# Redesigning a minibinder for a Dorea DUF3846 protein

The surface this binder covers on its target, a DUF3846 domain-containing protein from Dorea, is made of short helical stretches and the loops around them. Valines, prolines and aromatic rings provide greasy patches, with polar side chains and exposed backbone alongside. The binder, a 65-residue miniprotein, meets it with an N-terminal loop, two helices and the loop after the second helix.

Target sequence: MKTLKITTNNEILIVDVDLNDYKSIKKELGGYAESVLTGVMHEYFKTSVLMLVDEEGLIKNLPINVVASHFYGYQIHGQVIAGDVIFAISLGENMTGFGERDSEQWMDKMLRDFPVLRRSRSNDSK

Starting binder sequence: MSEIRFSPEYDRIIKILEKLGVKDERRIVGLVVAVSFIAFDEGKNPEDVSDETLERYAKEVLKEQ

In silico complex, binder last:
Amino acid sequence: MKTLKITTNNEILIVDVDLNDYKSIKKELGGYAESVLTGVMHEYFKTSVLMLVDEEGLIKNLPINVVASHFYGYQIHGQVIAGDVIFAISLGENMTGFGERDSEQWMDKMLRDFPVLRRSRSNDSK
Amino acid sequence: MSEIRFSPEYDRIIKILEKLGVKDERRIVGLVVAVSFIAFDEGKNPEDVSDETLERYAKEVLKEQ
Repeated sequence: MKTLKITTNNEILIVDVDLNDYKSIKKELGGYAESVLTGVMHEYFKTSVLMLVDEEGLIKNLPINVVASHFYGYQIHGQVIAGDVIFAISLGENMTGFGERDSEQWMDKMLRDFPVLRRSRSNDSK
Repeated sequence: MSEIRFSPEYDRIIKILEKLGVKDERRIVGLVVAVSFIAFDEGKNPEDVSDETLERYAKEVLKEQ
């Protein structure tokens, strides 16, 4: 399923991840995932959107993800996110992605709202 | 800062905070996030904001201590 990813290098890209398979999520994030849902995210997305983060990102000393930290609500609780993040829609016990069309729409909006971000191509590491 | 890592886009904010006397790494992390948010709220990439303006943002955030 297509969904949206933000990297610690301020890249935003659409990725294909099986959001009901923890091994697929782990492969995409590089570690075991923790899901977060905050008031900042609820106000931004207006739906039940989760941000999936490496649960050990701070312990691993991964770079700080500044945009993700805004979504996490740093100004409210004083905690930051380290590592890459992916977004998912909560369906109760399951999760899904935005799909390709909605991922592109959210990406375009995030590029406007967080101008430090740059679009990245998922099939090109260059 | 040996233990905390940011992508290079935030380096000027870190240097400004250090010049303003902020030494605590945890404070720097939060202040980088807060200053970046002010720039985002104005529709700006922090890399494109002048040092003078970034310093103004940093001073405003520091006054809210």

Every structure and outcome here is a prediction from a model, and none has been checked by experiment. Each step makes one or two replacements in the current lead, the best design so far, and is compared with it. Replaced residues always belong to the binder.

Step 1. F40→W enlarges a ring on the second helix that rests against the target's V66, V67, F114 and V116. Predicted affinity decreases sharply. The model no longer settles on a reliable complex, which suggests that this hydrophobic hollow has little room for an indole. The starting design remains the current lead.

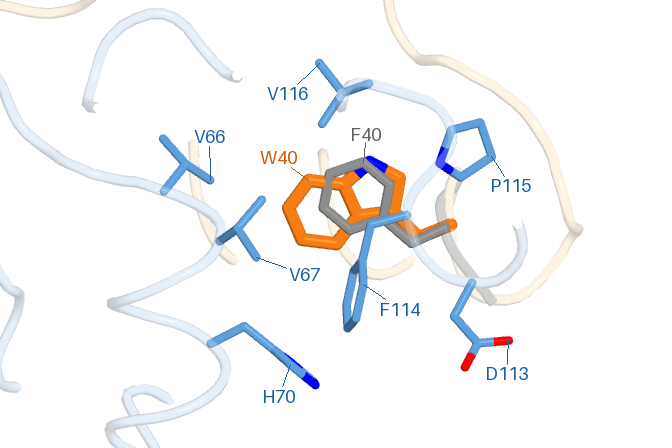
F40→W beside target V66, V67, F114 and V116, with the old side chain gray, the new one orange and target residues blue. Dashes in these pictures mark polar contacts in a single prediction; the description keeps to bonds found in a majority of the models.

Step 2. In the N-terminal loop, F6 lies against the target's I64 and V66, and F6→E trades it for an acid. The variant is predicted to bind far worse and is dropped. Its placement is uncertain, but covering those nonpolar side chains with a carboxylate would probably be costly.

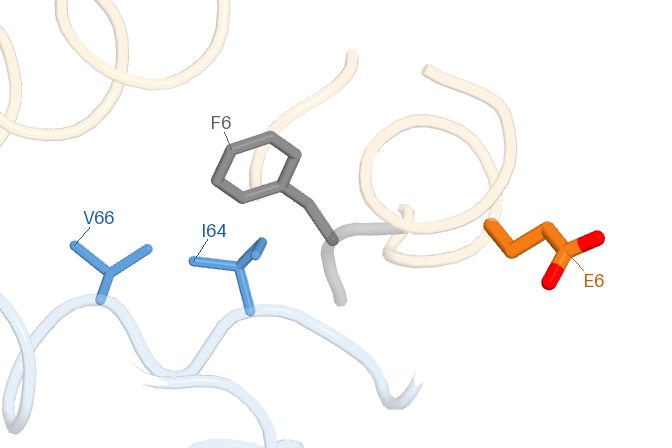
F6→E near target I64 and V66, superimposed on the earlier pose.

Step 3. V29→F changes a second-helix residue touching target V80, while N45→M changes a loop residue that contacts target P115 and V116 and hydrogen-bonds to the P115 backbone. The calculation strongly disfavors the pair, and no dependable binding mode emerges. Crowding at 29 or the loss of the amide at 45 could be responsible.

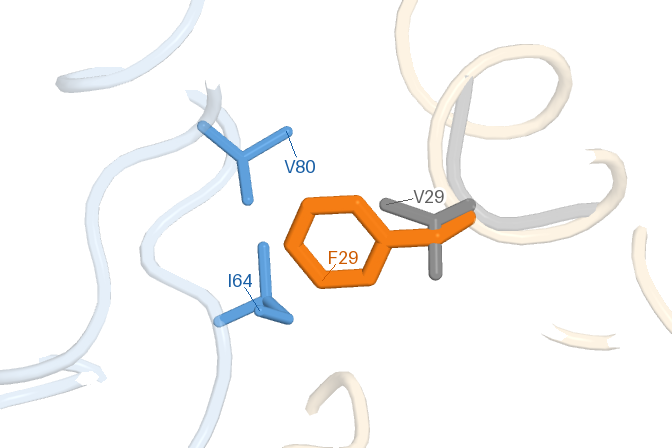
V29→F near target I64 and V80, superimposed on the earlier pose.

Step 4. R5→F and S7→Y both put rings into the N-terminal loop. R5 leans on target P63 and pairs its backbone with that of I64, and S7 hydrogen-bonds to target N10. Predicted affinity is much lower, with no trustworthy structure to inspect. The loop may not fit the extra bulk, though neither replacement can be singled out.

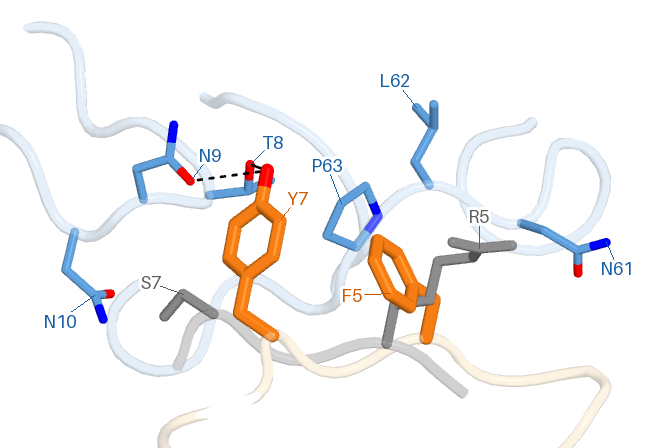
R5→F and S7→Y with target T8, N9, N10 and P63.

Step 5. R5→K keeps the positive charge beside target P63, and K44→V alters a loop residue that only grazes target P115. This design is predicted to bind better and becomes the current lead. K5 keeps the P63 contact and the backbone bond to I64, and V44 stays peripheral. Binder F37 gains contact with target Q75, while S7 loses its bond to N10. These small shifts do not clearly explain the gain.

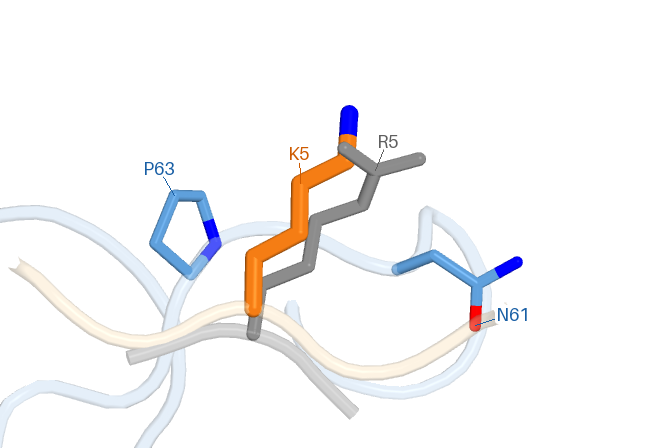
R5→K beside target N61 and P63.

Step 6. K5→I places a branched side chain by target P63, and F40→Y adds a hydroxyl to the ring among target V66, V67, F114 and V116. Together they are predicted to weaken binding greatly, and the complex becomes uncertain. As with tryptophan, the site around 40 may resist anything larger than phenylalanine, but isoleucine could also contribute.

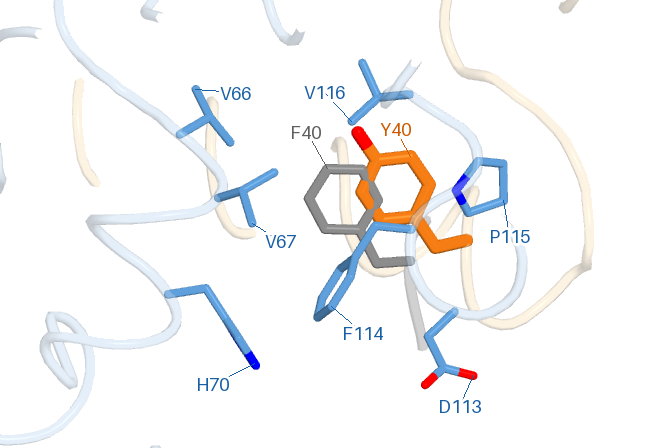
F40→Y among target V66, V67, F114 and V116.

Step 7. Y10→L and V29→S both shrink side chains. On the first helix, binder Y10 hydrogen-bonds to target N10 and also touches V66 and V116, while binder V29 meets target I64 and V80. Predicted affinity falls steeply, leaving no convincing arrangement. The pair removes a hydroxyl from one site and nonpolar surface from both, and either loss might matter.

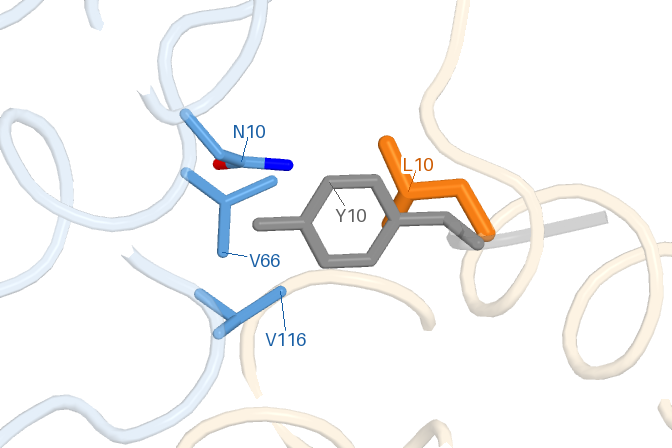
Y10→L near target N10, V66 and V116, superimposed on the earlier pose.

Step 8. F37→E puts an acid on the second helix, where the ring has been lying against target H70 and Q75. Predicted affinity increases, and the current lead now carries E37. The glutamate still touches H70 and also hydrogen-bonds to it. This polar patch seems to reward a hydrogen-bonding partner more than a plain hydrophobic cover.

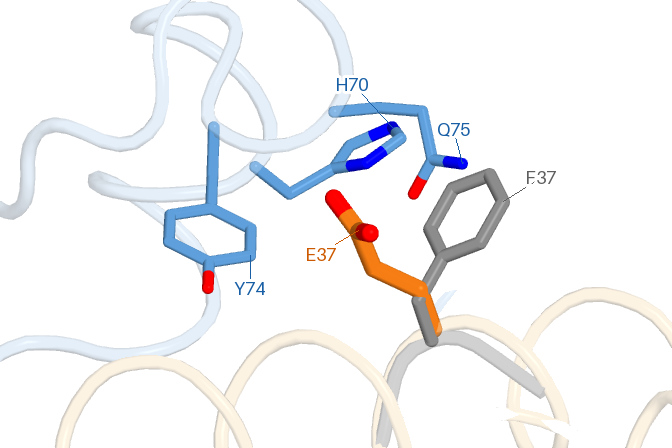
F37→E with target H70, Y74 and Q75.

Step 9. E9→L removes a first-helix acid that forms a salt bridge with target R118, hydrogen-bonds to N10 and touches V116. The result is predicted to bind much worse. Leucine merely brushes N10, and farther away binder G30 loses its backbone bond to target Y74 and F40 loses contact with V67. The carboxylate probably helps hold the whole binder in position, so E9 stays.

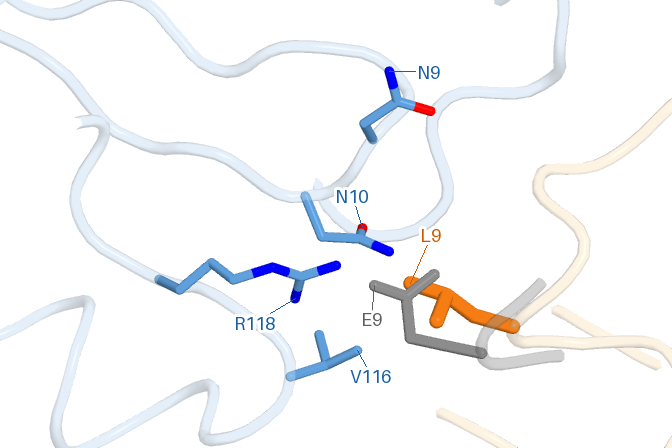
E9→L with target N10, V116 and R118.

Step 10. I4→W enlarges a loop residue resting on target I64, and L31→K adds charge at a second-helix position that hardly reaches target Y74. The calculation disfavors the combination. W4 extends to target L58 as well as I64, and binder S7 and E37 gain hydrogen bonds to N10 and Q75, but the G30 bond to Y74 disappears. Added contacts do not guarantee a better design.

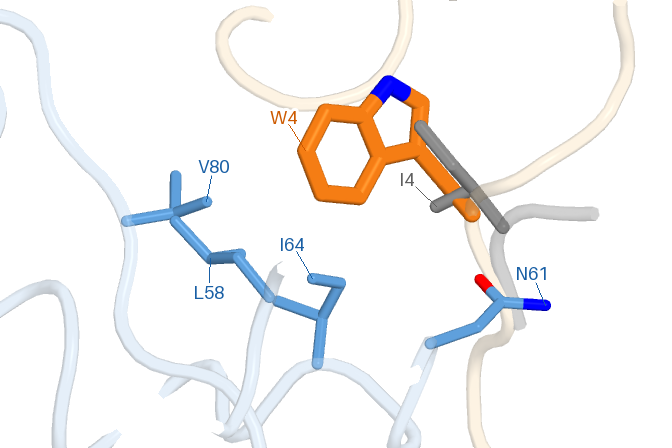
I4→W near target L58, I64 and V80.

Step 11. S7→G strips the side chain from a loop residue that now only skims target T8, N9 and N10. Predicted affinity is lower. Glycine makes no consistent contact, and since serine made so little, the cost may come from a floppier loop ahead of the first helix.

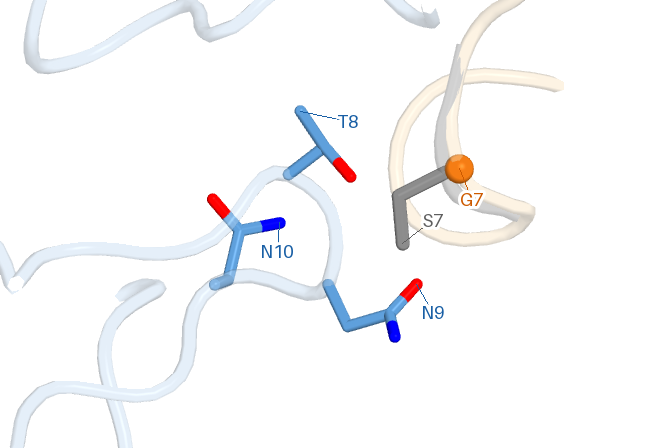
S7→G beside target T8, N9 and N10.

Step 12. K5→R restores the original residue by target P63, and E37→P replaces the hydrogen-bonding partner of target H70. The pair is predicted to weaken binding severely, with no reliable complex. Arginine was compatible with the starting interface, so proline is the likelier cause, as it removes the carboxylate and tends to disrupt a helix.

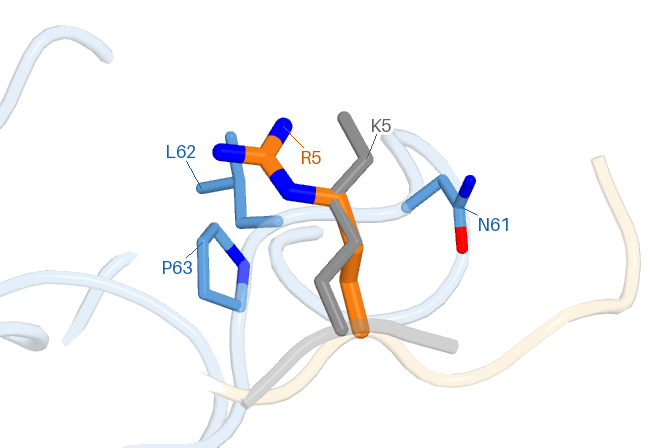
K5→R beside target N61, L62 and P63.

Step 13. I4→D puts an acid where isoleucine touches target I64, and N45→W replaces the amide bonded to the target's P115 backbone. This variant is predicted to bind worse. D4 has no lasting contact, and W45 lies on P115 and V116 without the hydrogen bond. Binder K5, S7 and E37 gain hydrogen bonds, but K5 leaves P63 and G30 loses Y74. The losses apparently outweigh the gains.

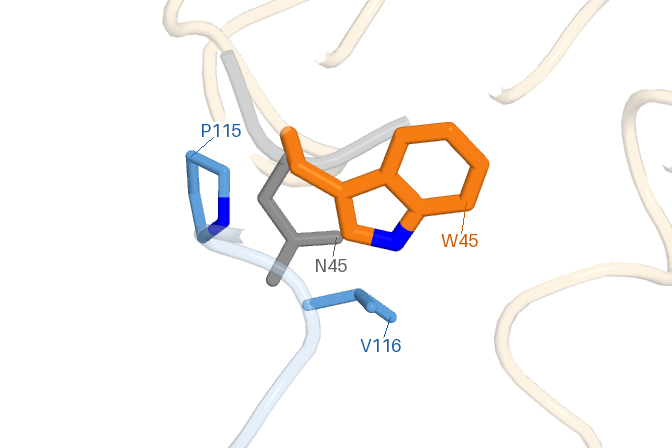
N45→W beside target P115 and V116.

Step 14. K5→L and F6→W alter neighbors that cover target P63, I64 and V66. Predicted affinity decreases. Both new residues keep their predecessors' contacts, including the backbone bond to I64, yet the distant G30 bond to target Y74 is lost. The larger ring might nudge the binder, but the local contacts give no clear answer.

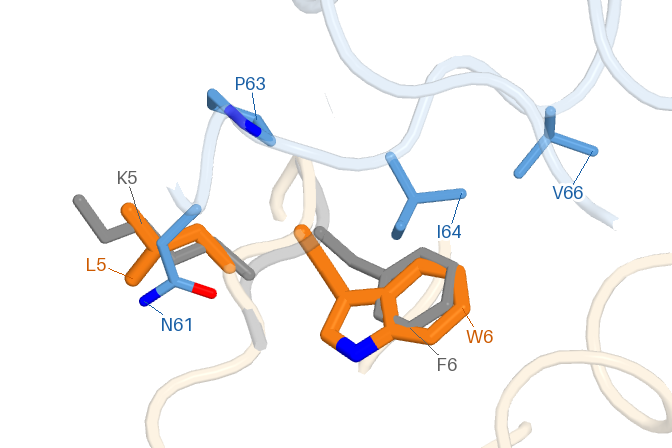
K5→L and F6→W with target P63, I64 and V66.

Step 15. I4→T and F6→Y add hydroxyls to the residues lying on target I64 and, for F6, V66. The calculation disfavors this heavily, and the current lead stands. T4 falls out of steady contact, while Y6 still covers I64 and V66. Extra polarity probably suits this greasy patch poorly, though the blame cannot be divided.

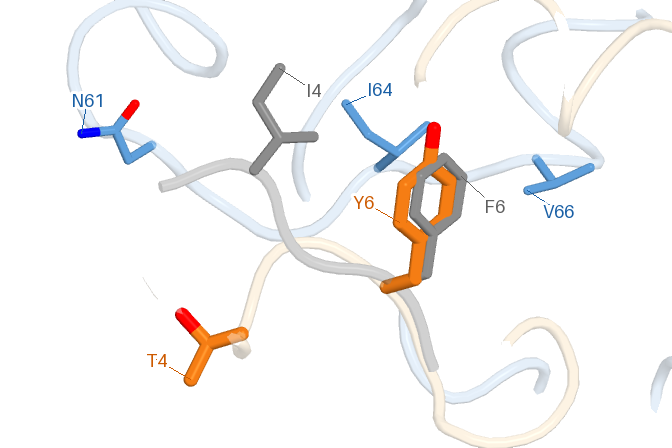
I4→T and F6→Y near target I64 and V66.

Step 16. G30→Y and V33→I add bulk to the second helix. G30 offers only a backbone hydrogen bond to target Y74, and V33 touches S69 and Y74. The pair is predicted to strengthen binding and enters the current lead. Y30 lies against Y74 and V80 and hydrogen-bonds to the backbone of G78 and Q79, while I33 now also reaches V66 and V80. Binder E37 and the A34 backbone bond to Y74, and S7 bonds to N10 again. Together the replacements appear to fill spare room around Y74.

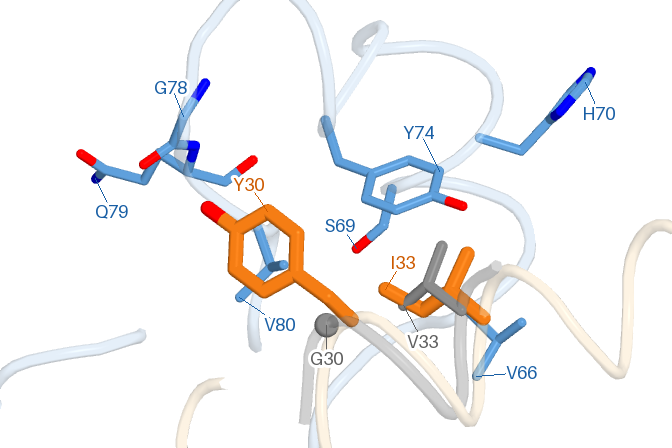
G30→Y and V33→I with target V66, S69, Y74, G78, Q79 and V80.

Step 17. Y30→N shortens the residue spanning target Y74, G78, Q79 and V80, and E37→M removes the acid bonded to target H70 and Y74. Predicted affinity drops. N30 touches only Y74, and M37 meets H70 and F114 without hydrogen bonding. Binder F40 and P46 also lose contact with V67 and V116, respectively. The polar bonds lost at both replaced positions plausibly contribute.

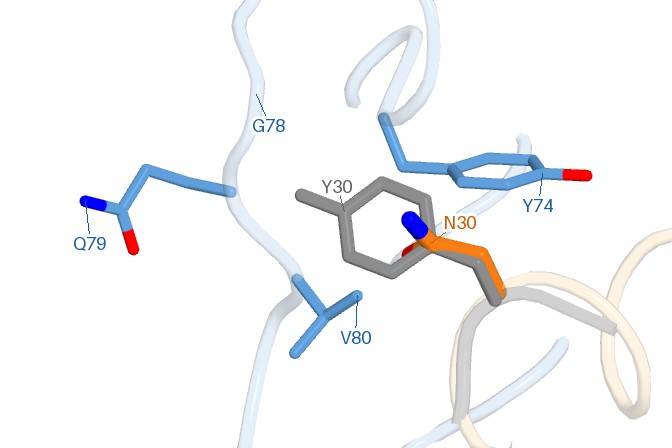
Y30→N with target Y74, G78, Q79 and V80.

The best design is the one from step 16, carrying R5→K, G30→Y, V33→I, F37→E and K44→V. It is predicted to bind far better than the starting design, and its interface is modelled with confidence.

Final binder sequence: MSEIKFSPEYDRIIKILEKLGVKDERRIVYLVIAVSEIAFDEGVNPEDVSDETLERYAKEVLKEQ

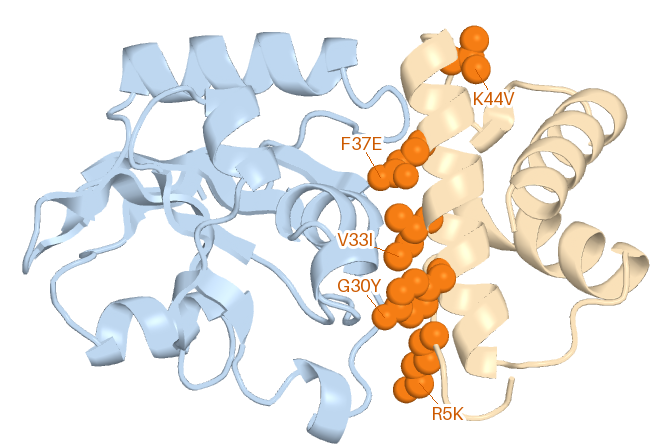
The final complex, with the target pale blue, the binder pale orange and the side chains that differ from the start as orange spheres.

For this target, the predictions favor well-fitted hydrophobic side chains on the greasy patches: binder I4 and F6 over target I64 and V66, and F40 by target V67, F114 and V116. Around target Y74 and V80, they favor Y30 and I33 together, alongside V29.

Polar groups do best where they have a partner. The clearest cases are glutamate at binder position 9, facing target R118 and N10, and at 37, facing H70. The favored design also keeps the hydrogen bonds of binder S7 and Y10 to target N10, N45 to the P115 backbone, and the K5 backbone to I64, though these bonds were not tested in isolation.

Single replacements argue against tryptophan at 40, an acid at 6, glycine at 7 and leucine at 9. Paired replacements suggest, less firmly, avoiding polar residues at 4, larger rings at 6 and proline at 37.